Fitting a nanobody to a Burkholderiales transcriptional regulator

The site on this bacterial transcriptional regulator poses a problem of mixed chemistry. Leucines and aromatic rings, which favor being covered, lie beside serines, glutamates and lysines, which need a polar partner if water is taken away. A binder has to cover the first kind without stranding the second. Our binder is a 121-residue nanobody, and a script chooses the swaps, making each variant from the best design so far, the working design. All structures and outcomes here are computed, not measured.

Target sequence: MKVGIATVEKYKARTMAIARGEYVPSADEPKAWFRSLETLAQVLSAKNRALLALIAETNPASLNELVEKAGRAKSNLSRTLRTMESYGLVHFEEGHRREIAPRVTYSGVELEMTFQ

Starting nanobody: QVQLVESGGGLVQAGGSLRLSCAASGFTVSDNNMWWYRQAPGKEREWVAAIMAAFGPTWYADSVKGRFTISRDNAKNTVYLQMNSLKPEDTAVYYCNVVIFYDDGDIRSYWGQGTQVTVSA

Computed backbone of the complex, before any changes:
């Protein structure tokens, strides 16, 4: 997954332009935008990357299975997973009897960043 | 009660356009990440497009990027998928999806019934 950095102001302007049909994103543009490199580092911390790796490696059948394997509180994992979904890092599949299962959407992340 | 209702599917010639709608109730679309998926006969369900909560980004599968546009109308609590330059391989049942994160840590996924899109050569 290609990601980029954009200020809140530029992000809002881009979003509004897309919504108005004034701008069509190209296939090469970043899929997710972080407001800063610091935010990117927080979202893709060592702990969060370990969680993503655990999900990719084990393909848990349910949220409860992930809770058991990660050894973390459900509310803590749920909060982390919400953040990850907002950046497109995870998605959820419906399993047996409407249980949801977290999945890693991409195998990795590529930061596109240029120097002025 | 959370409910999603898709509409706007149909039969269209290759190169044509359709606009799908997903009317939501029981939650606010602008507060949640909203997804479009599709499932062709004999294939697994695949994600197509997403729009993140509030001013969040839009996302597209590589197979539809540049042709499909996801959007929402917060006043109507509705998500749209504008499909242009349609190809026979876009033939599928299209589903709207939301994942809701509850305060107790529970996570629930909700799906609509789907709307059929058929693209003739």
């Amino acid at each position: 997954m290609k990601v980029g950095i954009a200020t809140v102001e530029k992000y809002k302007a881009r979003t509004m332009a897309i919504a108005r049909g004034e701008y069509v994103p190209s296939a090469d543009e970043p899929k997710a935008w972080f407001r800063s490199l610091e935010t990117l580092a927080q979202v893709l911390s060592a702990k969060n990357r370990a969680l993503l790796a655990l999900i990719a490696e084990t393909n848990p059948a349910s949220l409860n299975e992930l809770v058991e394997k990660a050894g973390r509180a459900k509310s803590n994992l749920s909060r982390t997973l919400r953040t990850m979904e907002s950046y497109g890092l995870v998605h959820f599949e419906e399993g047996h009897r409407r249980e949801i299962a977290p999945r890693v959407t991409y195998s990795g992340v590529e930061l596109e960043m240029t120097f002025q | 009660q959370v409910q999603l209702v898709e509409s706007g599917g149909g039969l269209v010639q290759a190169g044509g356009s359709l606009r799908l709608s997903c009317a939501a109730s029981g939650f606010t679309v602008s507060d949640n990440n909203m997804w479009w998926y599709r499932q062709a006969p004999g294939k697994e369900r695949e994600w197509v497009a997403a729009i993140m909560a509030a001013f969040g980004p839009t996302w597209y599968a590589d197979s539809v990027k540049g042709r499909f546009t996801i959007s929402r109308d917060n006043a109507k609590n509705t998500v749209y998928l504008q499909m242009n330059s349609l190809k026979p391989e876009d033939t599928a049942v299209y589903y709207c999806n939301v994942v809701i994160f509850y305060d107790d840590g529970d996570i629930r996924s909700y799906w609509g019934q789907g709307t059929q899109v058929t693209v003739s050569a």

Residues are numbered sequentially along each chain, not by an antibody convention. Of the nanobody's three binding loops, CDR1 starts with Asn33 and Trp35 hydrogen-bonded to target Glu85. CDR2 lies against target Tyr11, Ser86 and the neighborhood of Lys31. CDR3 covers a largely nonpolar patch around target Leu81 and Phe92 and reaches out to Lys74.

1. Checked in silico, Asp106Tyr looks like a downgrade in predicted binding. Asp106, in the nanobody's CDR3, forms a salt bridge with target Lys74. With tyrosine there, the model finds no reliable placement for the nanobody, so there are no new contacts to read. A bulky neutral ring cannot pair with lysine as a carboxylate does, which plausibly explains the loss. The starting sequence remains the working design.

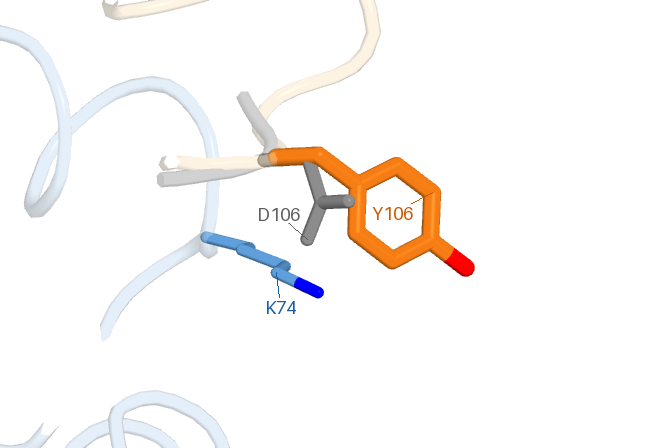
Asp106Tyr beside target Lys74, with the old side chain gray, the new one orange and target residues blue, as in all the close-ups. Dashes in these pictures mark polar contacts in a single prediction; a bond that most other predictions lack is treated as absent in the text.

2. The combination of Gly56Ile, Phe101Glu and Gly105Trp is predicted to bind more loosely than the working design. In CDR2, Gly56 only grazes target Tyr11 and Thr15. In CDR3, Phe101 rests against target Leu81, Arg82, Glu85 and Phe92, while the backbone of Gly105 hydrogen-bonds to target Ser78. The variant's position on the target is uncertain. Charge in place of a ring could be costly, as could bulk in place of either glycine, and we cannot separate these effects. None of the swaps is kept.

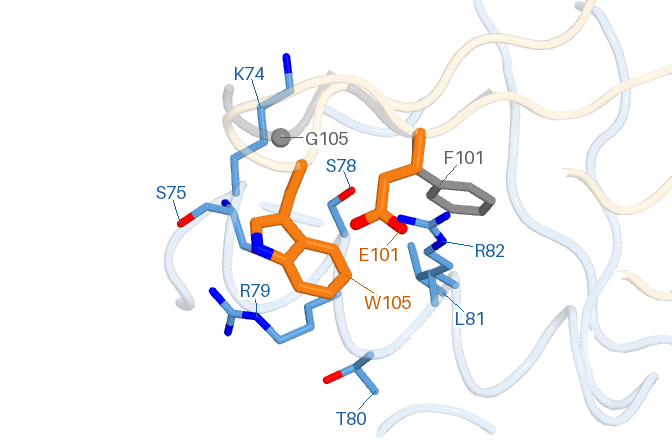
Gly105Trp and Phe101Glu, laid onto the earlier design's pose, near target Lys74, Ser78, Leu81 and Arg82.

3. On this prediction, Gly56Leu, Gly105Glu and Asp106Glu together would weaken binding. No dependable complex emerges. Glutamate at 106 keeps the charge that paired with target Lys74 but carries it one carbon farther out. Both glycines also acquire side chains, which restrict backbone angles and might disturb the bond from position 105 to target Ser78. Any of these could be responsible, and the working design stands.

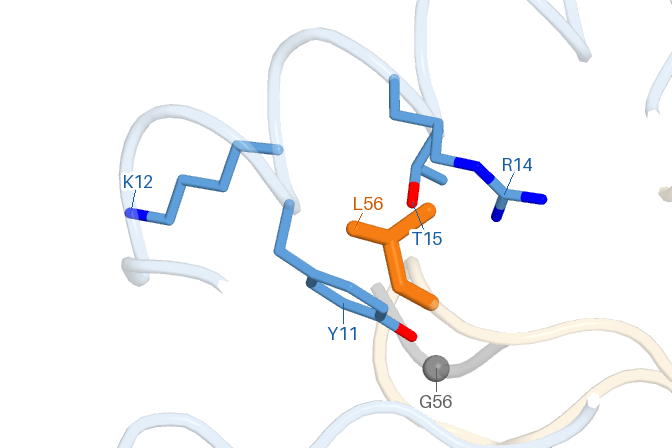
Gly56Leu, laid onto the earlier design's pose, near target Tyr11, Lys12, Arg14 and Thr15.

4. All told, the variant with Phe101Gly and Arg108Leu is expected to bind more weakly. Arg108, in CDR3, only brushes target Ile100, whereas Phe101 covers part of a target helix along with Phe92. The model cannot place this variant with confidence. Removing the ring and loosening the loop seems the likelier cause, though the paired swaps leave that unproven. Both are dropped.

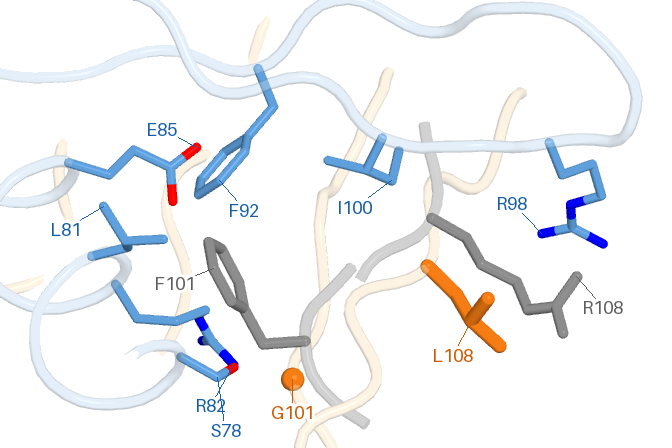
Phe101Gly and Arg108Leu, with target Leu81, Arg82, Glu85, Phe92 and Ile100.

5. Phe101Tyr, checked computationally, looks like an upgrade in expected binding. The new ring keeps the old one's contacts with target Leu81, Arg82, Glu85 and Phe92 and adds a hydrogen bond to Glu85. Tyrosine suits such a boundary, offering a flat face to nonpolar atoms and a hydroxyl to a carboxylate. The added bond may account for the gain in this particular setting. Tyr101 enters the working design.

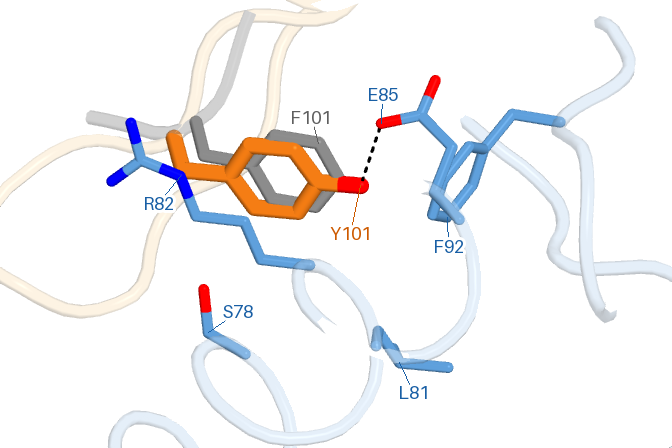
Phe101Tyr among target Ser78, Leu81, Arg82, Glu85 and Phe92.

6. With Phe55Tyr, modelled binding is probably indistinguishable from that of the working design. In the current model, this CDR2 ring leans on target Lys12, and tyrosine does the same. The chemical change matches the previous one, but here the hydroxyl gains no hydrogen bond, so presumably it has little to add. Phe55 stays.

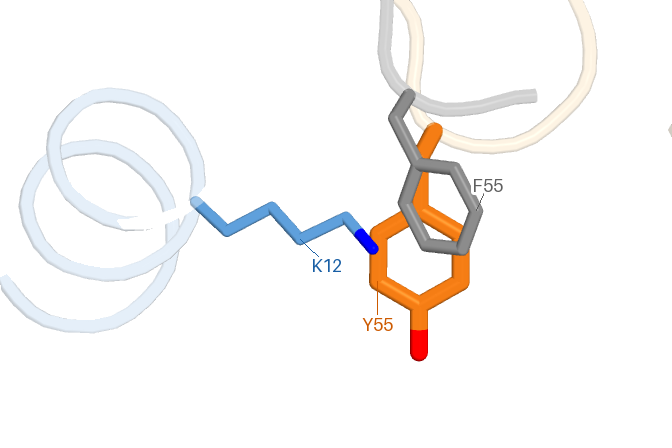
Phe55Tyr next to target Lys12.

7. Val99Leu, Tyr101Pro and Ile107Gln, taken together, are predicted to weaken binding. All three original CDR3 residues touch target Phe92, and Ile107 also meets target Leu63, Ser78 and Ile100. The variant has no trustworthy docked position. Leucine changes the shape at 99, proline removes the ring and constrains the backbone, and glutamine brings an amide to a greasy patch. The cluster as a whole is probably disrupted, and we retain the original three.

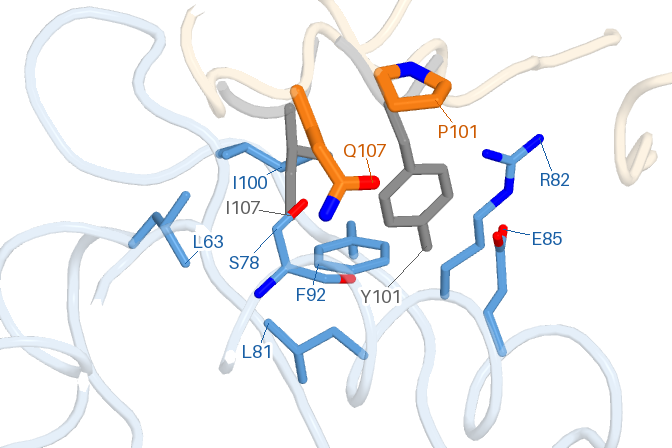
Ile107Gln and Tyr101Pro, laid onto the earlier design's pose, with target Leu63, Leu81, Glu85, Phe92 and Ile100.

8. Overall, the variant carrying Phe55Thr, Gly56Asn and Tyr101Asp is computed to bind far more weakly. It gives up the ring against target Lys12 and the ring bonded to target Glu85, and it adds an amide where Gly56 skimmed target Tyr11. No convincing complex forms in the model. Aspartate near Glu85 could be repelled, but with three swaps that remains a suspicion. The working design is unchanged.

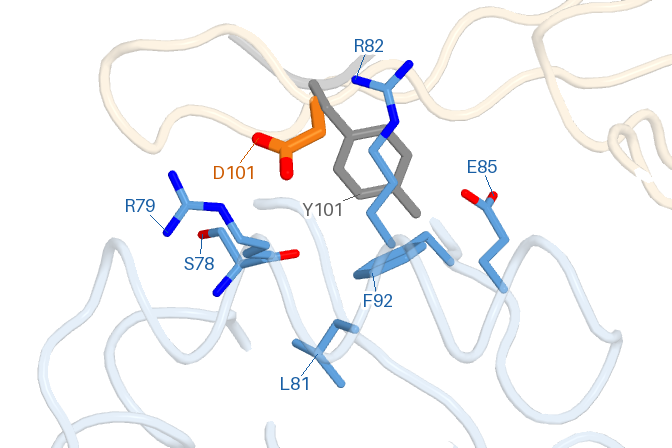
Tyr101Asp with target Leu81, Arg82, Glu85 and Phe92.

9. Tested in silico, Pro57Ile looks like a wash for predicted binding. Proline and isoleucine at this CDR2 position both lie against target Tyr11, and nanobody Phe55 picks up a contact with target Val8. One nonpolar side chain apparently serves about as well as the other, and the extra contact brings no evident benefit. Pro57 remains.

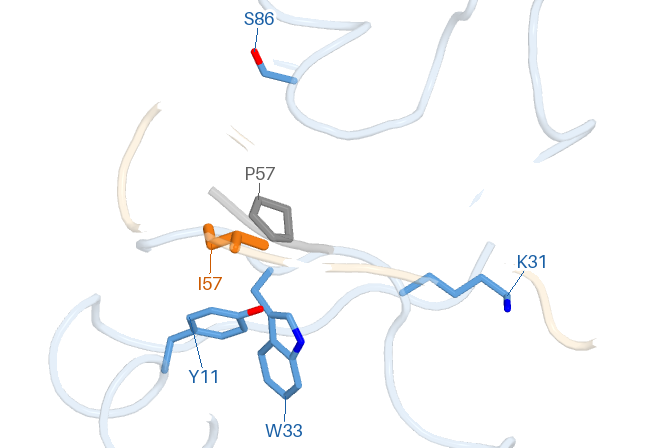
Pro57Ile near target Tyr11, Lys31, Trp33 and Ser86.

10. The set of Val99Ala, Tyr101Val and Arg108Gly is expected to bind much more loosely than the working design. Every swap shrinks a CDR3 side chain: two that cover target Phe92 and one at the edge of target Ile100. The model no longer settles on a placement. Alanine and valine are nonpolar, so the result suggests that this loop needs size and shape as well as hydrophobicity. The set is discarded.

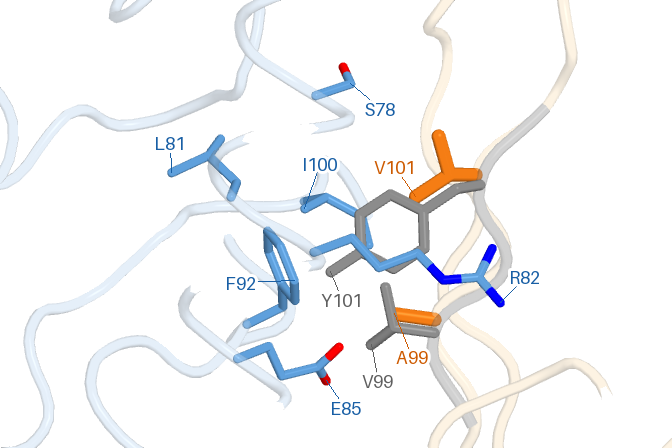
Tyr101Val and Val99Ala, with target Leu81, Arg82, Glu85, Phe92 and Ile100.

11. On this prediction, Tyr101Glu would make binding far weaker. The tyrosine's ring contacts and its bond to target Glu85 give way to a complex too uncertain to interpret. Because the swap comes alone, the loss can be assigned to position 101. Glutamate probably covers target Leu81 and Phe92 poorly and repels Glu85, and nearby target Arg82 evidently does not compensate. We keep Tyr101.

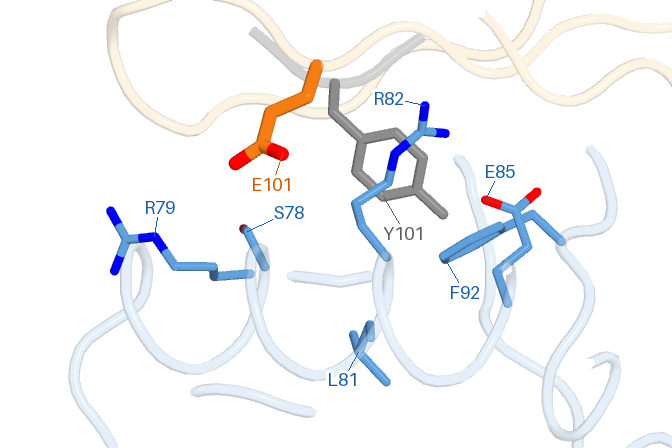
Tyr101Glu with target Arg79, Leu81, Arg82, Glu85 and Phe92.

12. All told, the Ala53Val and Gly56Val variant is expected to bind more strongly. In CDR2, Ala53 has no consistent partner, while Val53 just reaches target Ser86. Gly56 hardly meets target Tyr11, while Val56 sits against both Tyr11 and Trp33. Nanobody Ala54 also gains contact with target Ser86, and Phe55 with target Val8 and Tyr11. A closer fit of the whole loop seems the best explanation, with neither valine individually credited. Both join the working design.

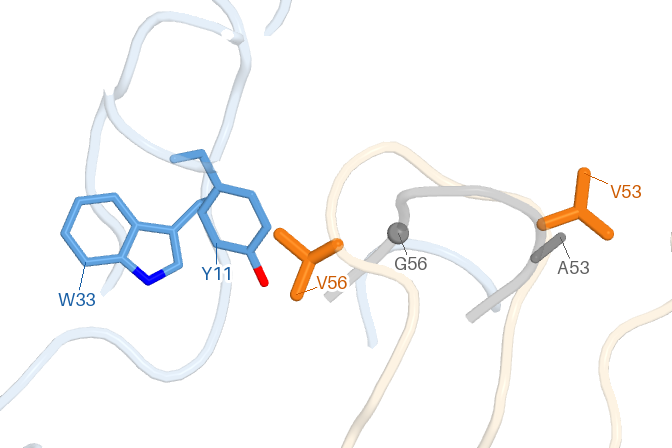
Gly56Val and Ala53Val, with target Tyr11 and Trp33.

13. Asn33Asp with Tyr101Phe looks like a large downgrade in computed binding. Nanobody Asn33, in CDR1, hydrogen-bonds to target Glu85 and Ser86, and Tyr101 also bonds to Glu85. The variant cannot be placed reliably. Both swaps remove a donor from the same carboxylate, and aspartate sets a like charge beside it. Since Phe101 was compatible with the starting complex, Asp33 is the stronger suspect, although it is not tested alone. Neither swap is adopted.

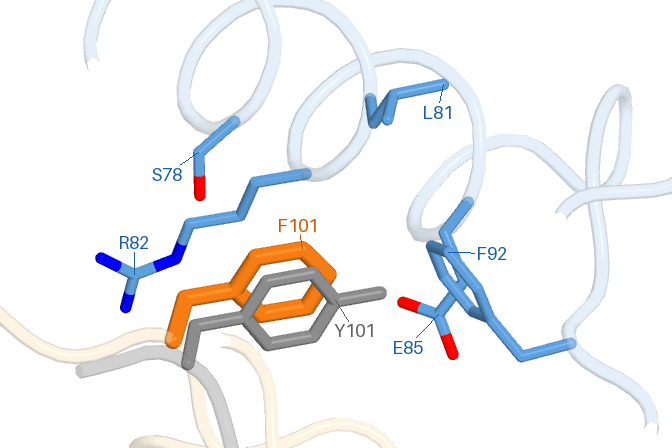
Tyr101Phe among target Ser78, Leu81, Arg82, Glu85 and Phe92.

14. Pro57Thr leaves predicted binding about level with that of the working design. Pro57 now only skims target Tyr11, and threonine makes light contact with target Tyr11, Lys31 and Trp33. Nanobody Trp59 gains a hydrogen bond to the backbone of target Lys31, while Val56 loses its contact with Tyr11. The gain and loss may roughly cancel, and the swap is not carried forward.

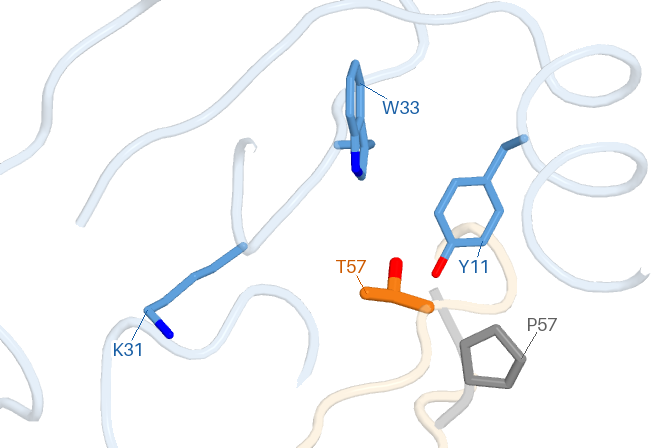
Pro57Thr near target Tyr11, Lys31 and Trp33.

15. On this prediction, Ala54His, Val56Gly and Pro57Thr together would make binding far stronger. Where Ala54 simply touches target Ser86, histidine hydrogen-bonds to it and also lies against target Tyr87. Restoring Gly56 gives up the contacts with target Tyr11 and Trp33, but Thr57 now hydrogen-bonds to Tyr11. Elsewhere, nanobody Asn33 trades its bond to Ser86 for one to the backbone of target Glu85, and both Asn33 and Val53 settle against Ser86. Nanobody Trp35 and Met52 lose their close contacts with Glu85 and Ser86, respectively. Thr57 alone made no clear difference, so it may need the room or flexibility that glycine provides, or the gain may come mostly from histidine. All three enter the working design.

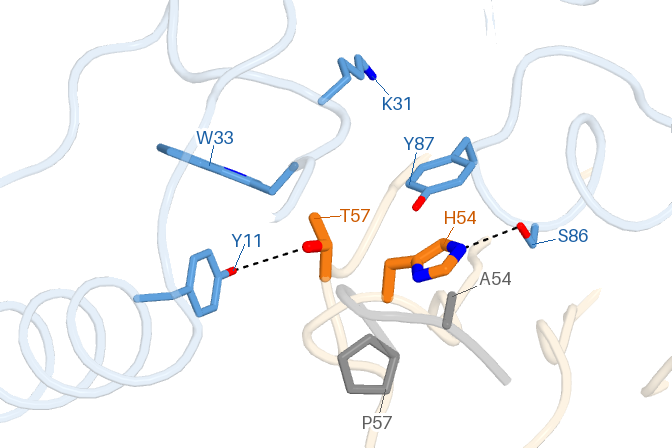
Ala54His and Pro57Thr, with target Tyr11, Lys31, Trp33, Ser86 and Tyr87.

16. Taken as a whole, the variant with Phe55Leu, Trp59Phe and Tyr101Ala is predicted to bind far more weakly. Phe55 by now nestles among target Val8, Tyr11, Trp33, Phe34 and Arg35. Trp59 spans target Met1, Lys31, Gly88 and Tyr106 and bonds to the Lys31 backbone, while Tyr101 contacts target Arg82, Phe92 and Glu85. Shrinking all three leaves the docking unresolved, probably through lost surface and the removal of two hydrogen-bond donors. We keep the larger rings.

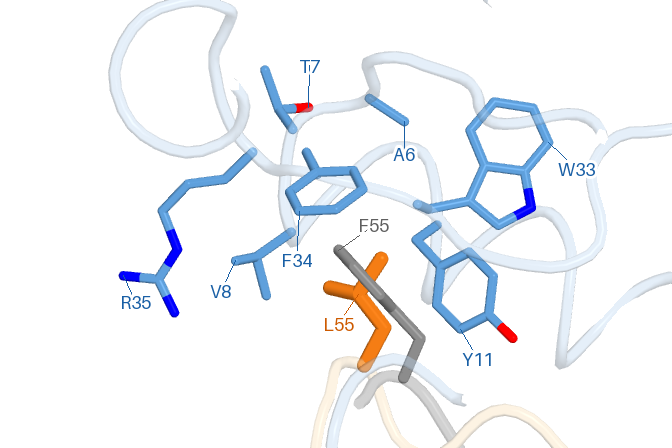
Phe55Leu with target Val8, Tyr11, Trp33, Phe34 and Arg35.

17. Checked in silico on its own, Tyr101Phe looks like a wash for expected binding. Tyrosine touches target Arg82 and Phe92 and hydrogen-bonds to Glu85. Phenylalanine loses that bond but lies against Leu81, Arg82, Glu85 and Phe92. The hydroxyl's advantage in variant 5 therefore seems to depend on context, and the remodelled CDR2 may have made it dispensable. Tyr101 stays.

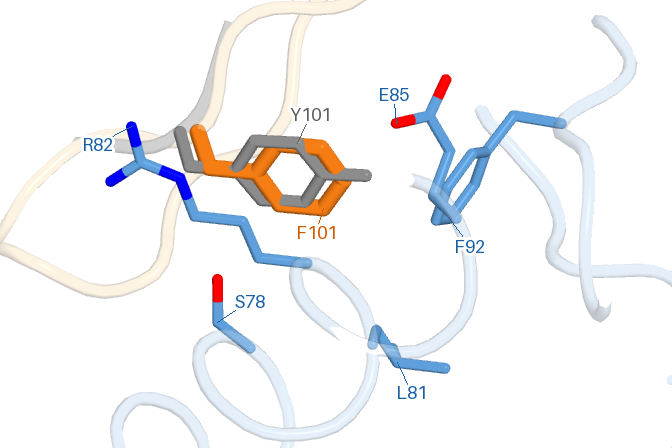
Tyr101Phe with target Ser78, Leu81, Arg82, Glu85 and Phe92.

The best design overall is variant 15, which differs from the start by Ala53Val, Ala54His, Pro57Thr and Phe101Tyr. Its interface is modelled with confidence, and its predicted binding is far stronger than that of the start.

Final nanobody: QVQLVESGGGLVQAGGSLRLSCAASGFTVSDNNMWWYRQAPGKEREWVAAIMVHFGTTWYADSVKGRFTISRDNAKNTVYLQMNSLKPEDTAVYYCNVVIYYDDGDIRSYWGQGTQVTVSA

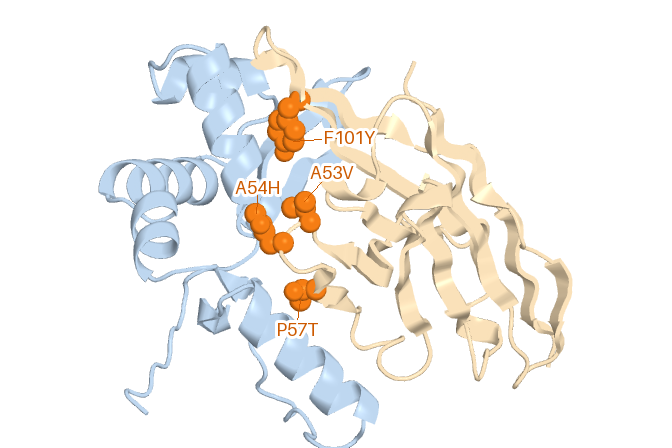
The whole final complex, with the target pale blue, the nanobody pale orange and side chains that differ from the start as orange spheres.

For this target, the predictions favor an aromatic ring at nanobody position 101, either tyrosine or phenylalanine, with nonpolar Val99 and Ile107 completing the cover over target Phe92. Target Glu85 is served by a neutral donor such as Asn33. In CDR2, the favored arrangement combines Val53, His54, Gly56 and Thr57, with hydrogen bonds to target Ser86 and Tyr11, while the large rings of Phe55 and Trp59 supply broad contact.

The predictions most clearly disfavor glutamate at 101, and they also disfavor tyrosine in place of Asp106, even though the salt bridge to Lys74 is not evident in the final model. With less certainty, because those swaps came in groups, they argue against other acids near target Glu85, shrinking the contact rings, and putting large side chains in place of Gly105, whose backbone bonds to target Ser78.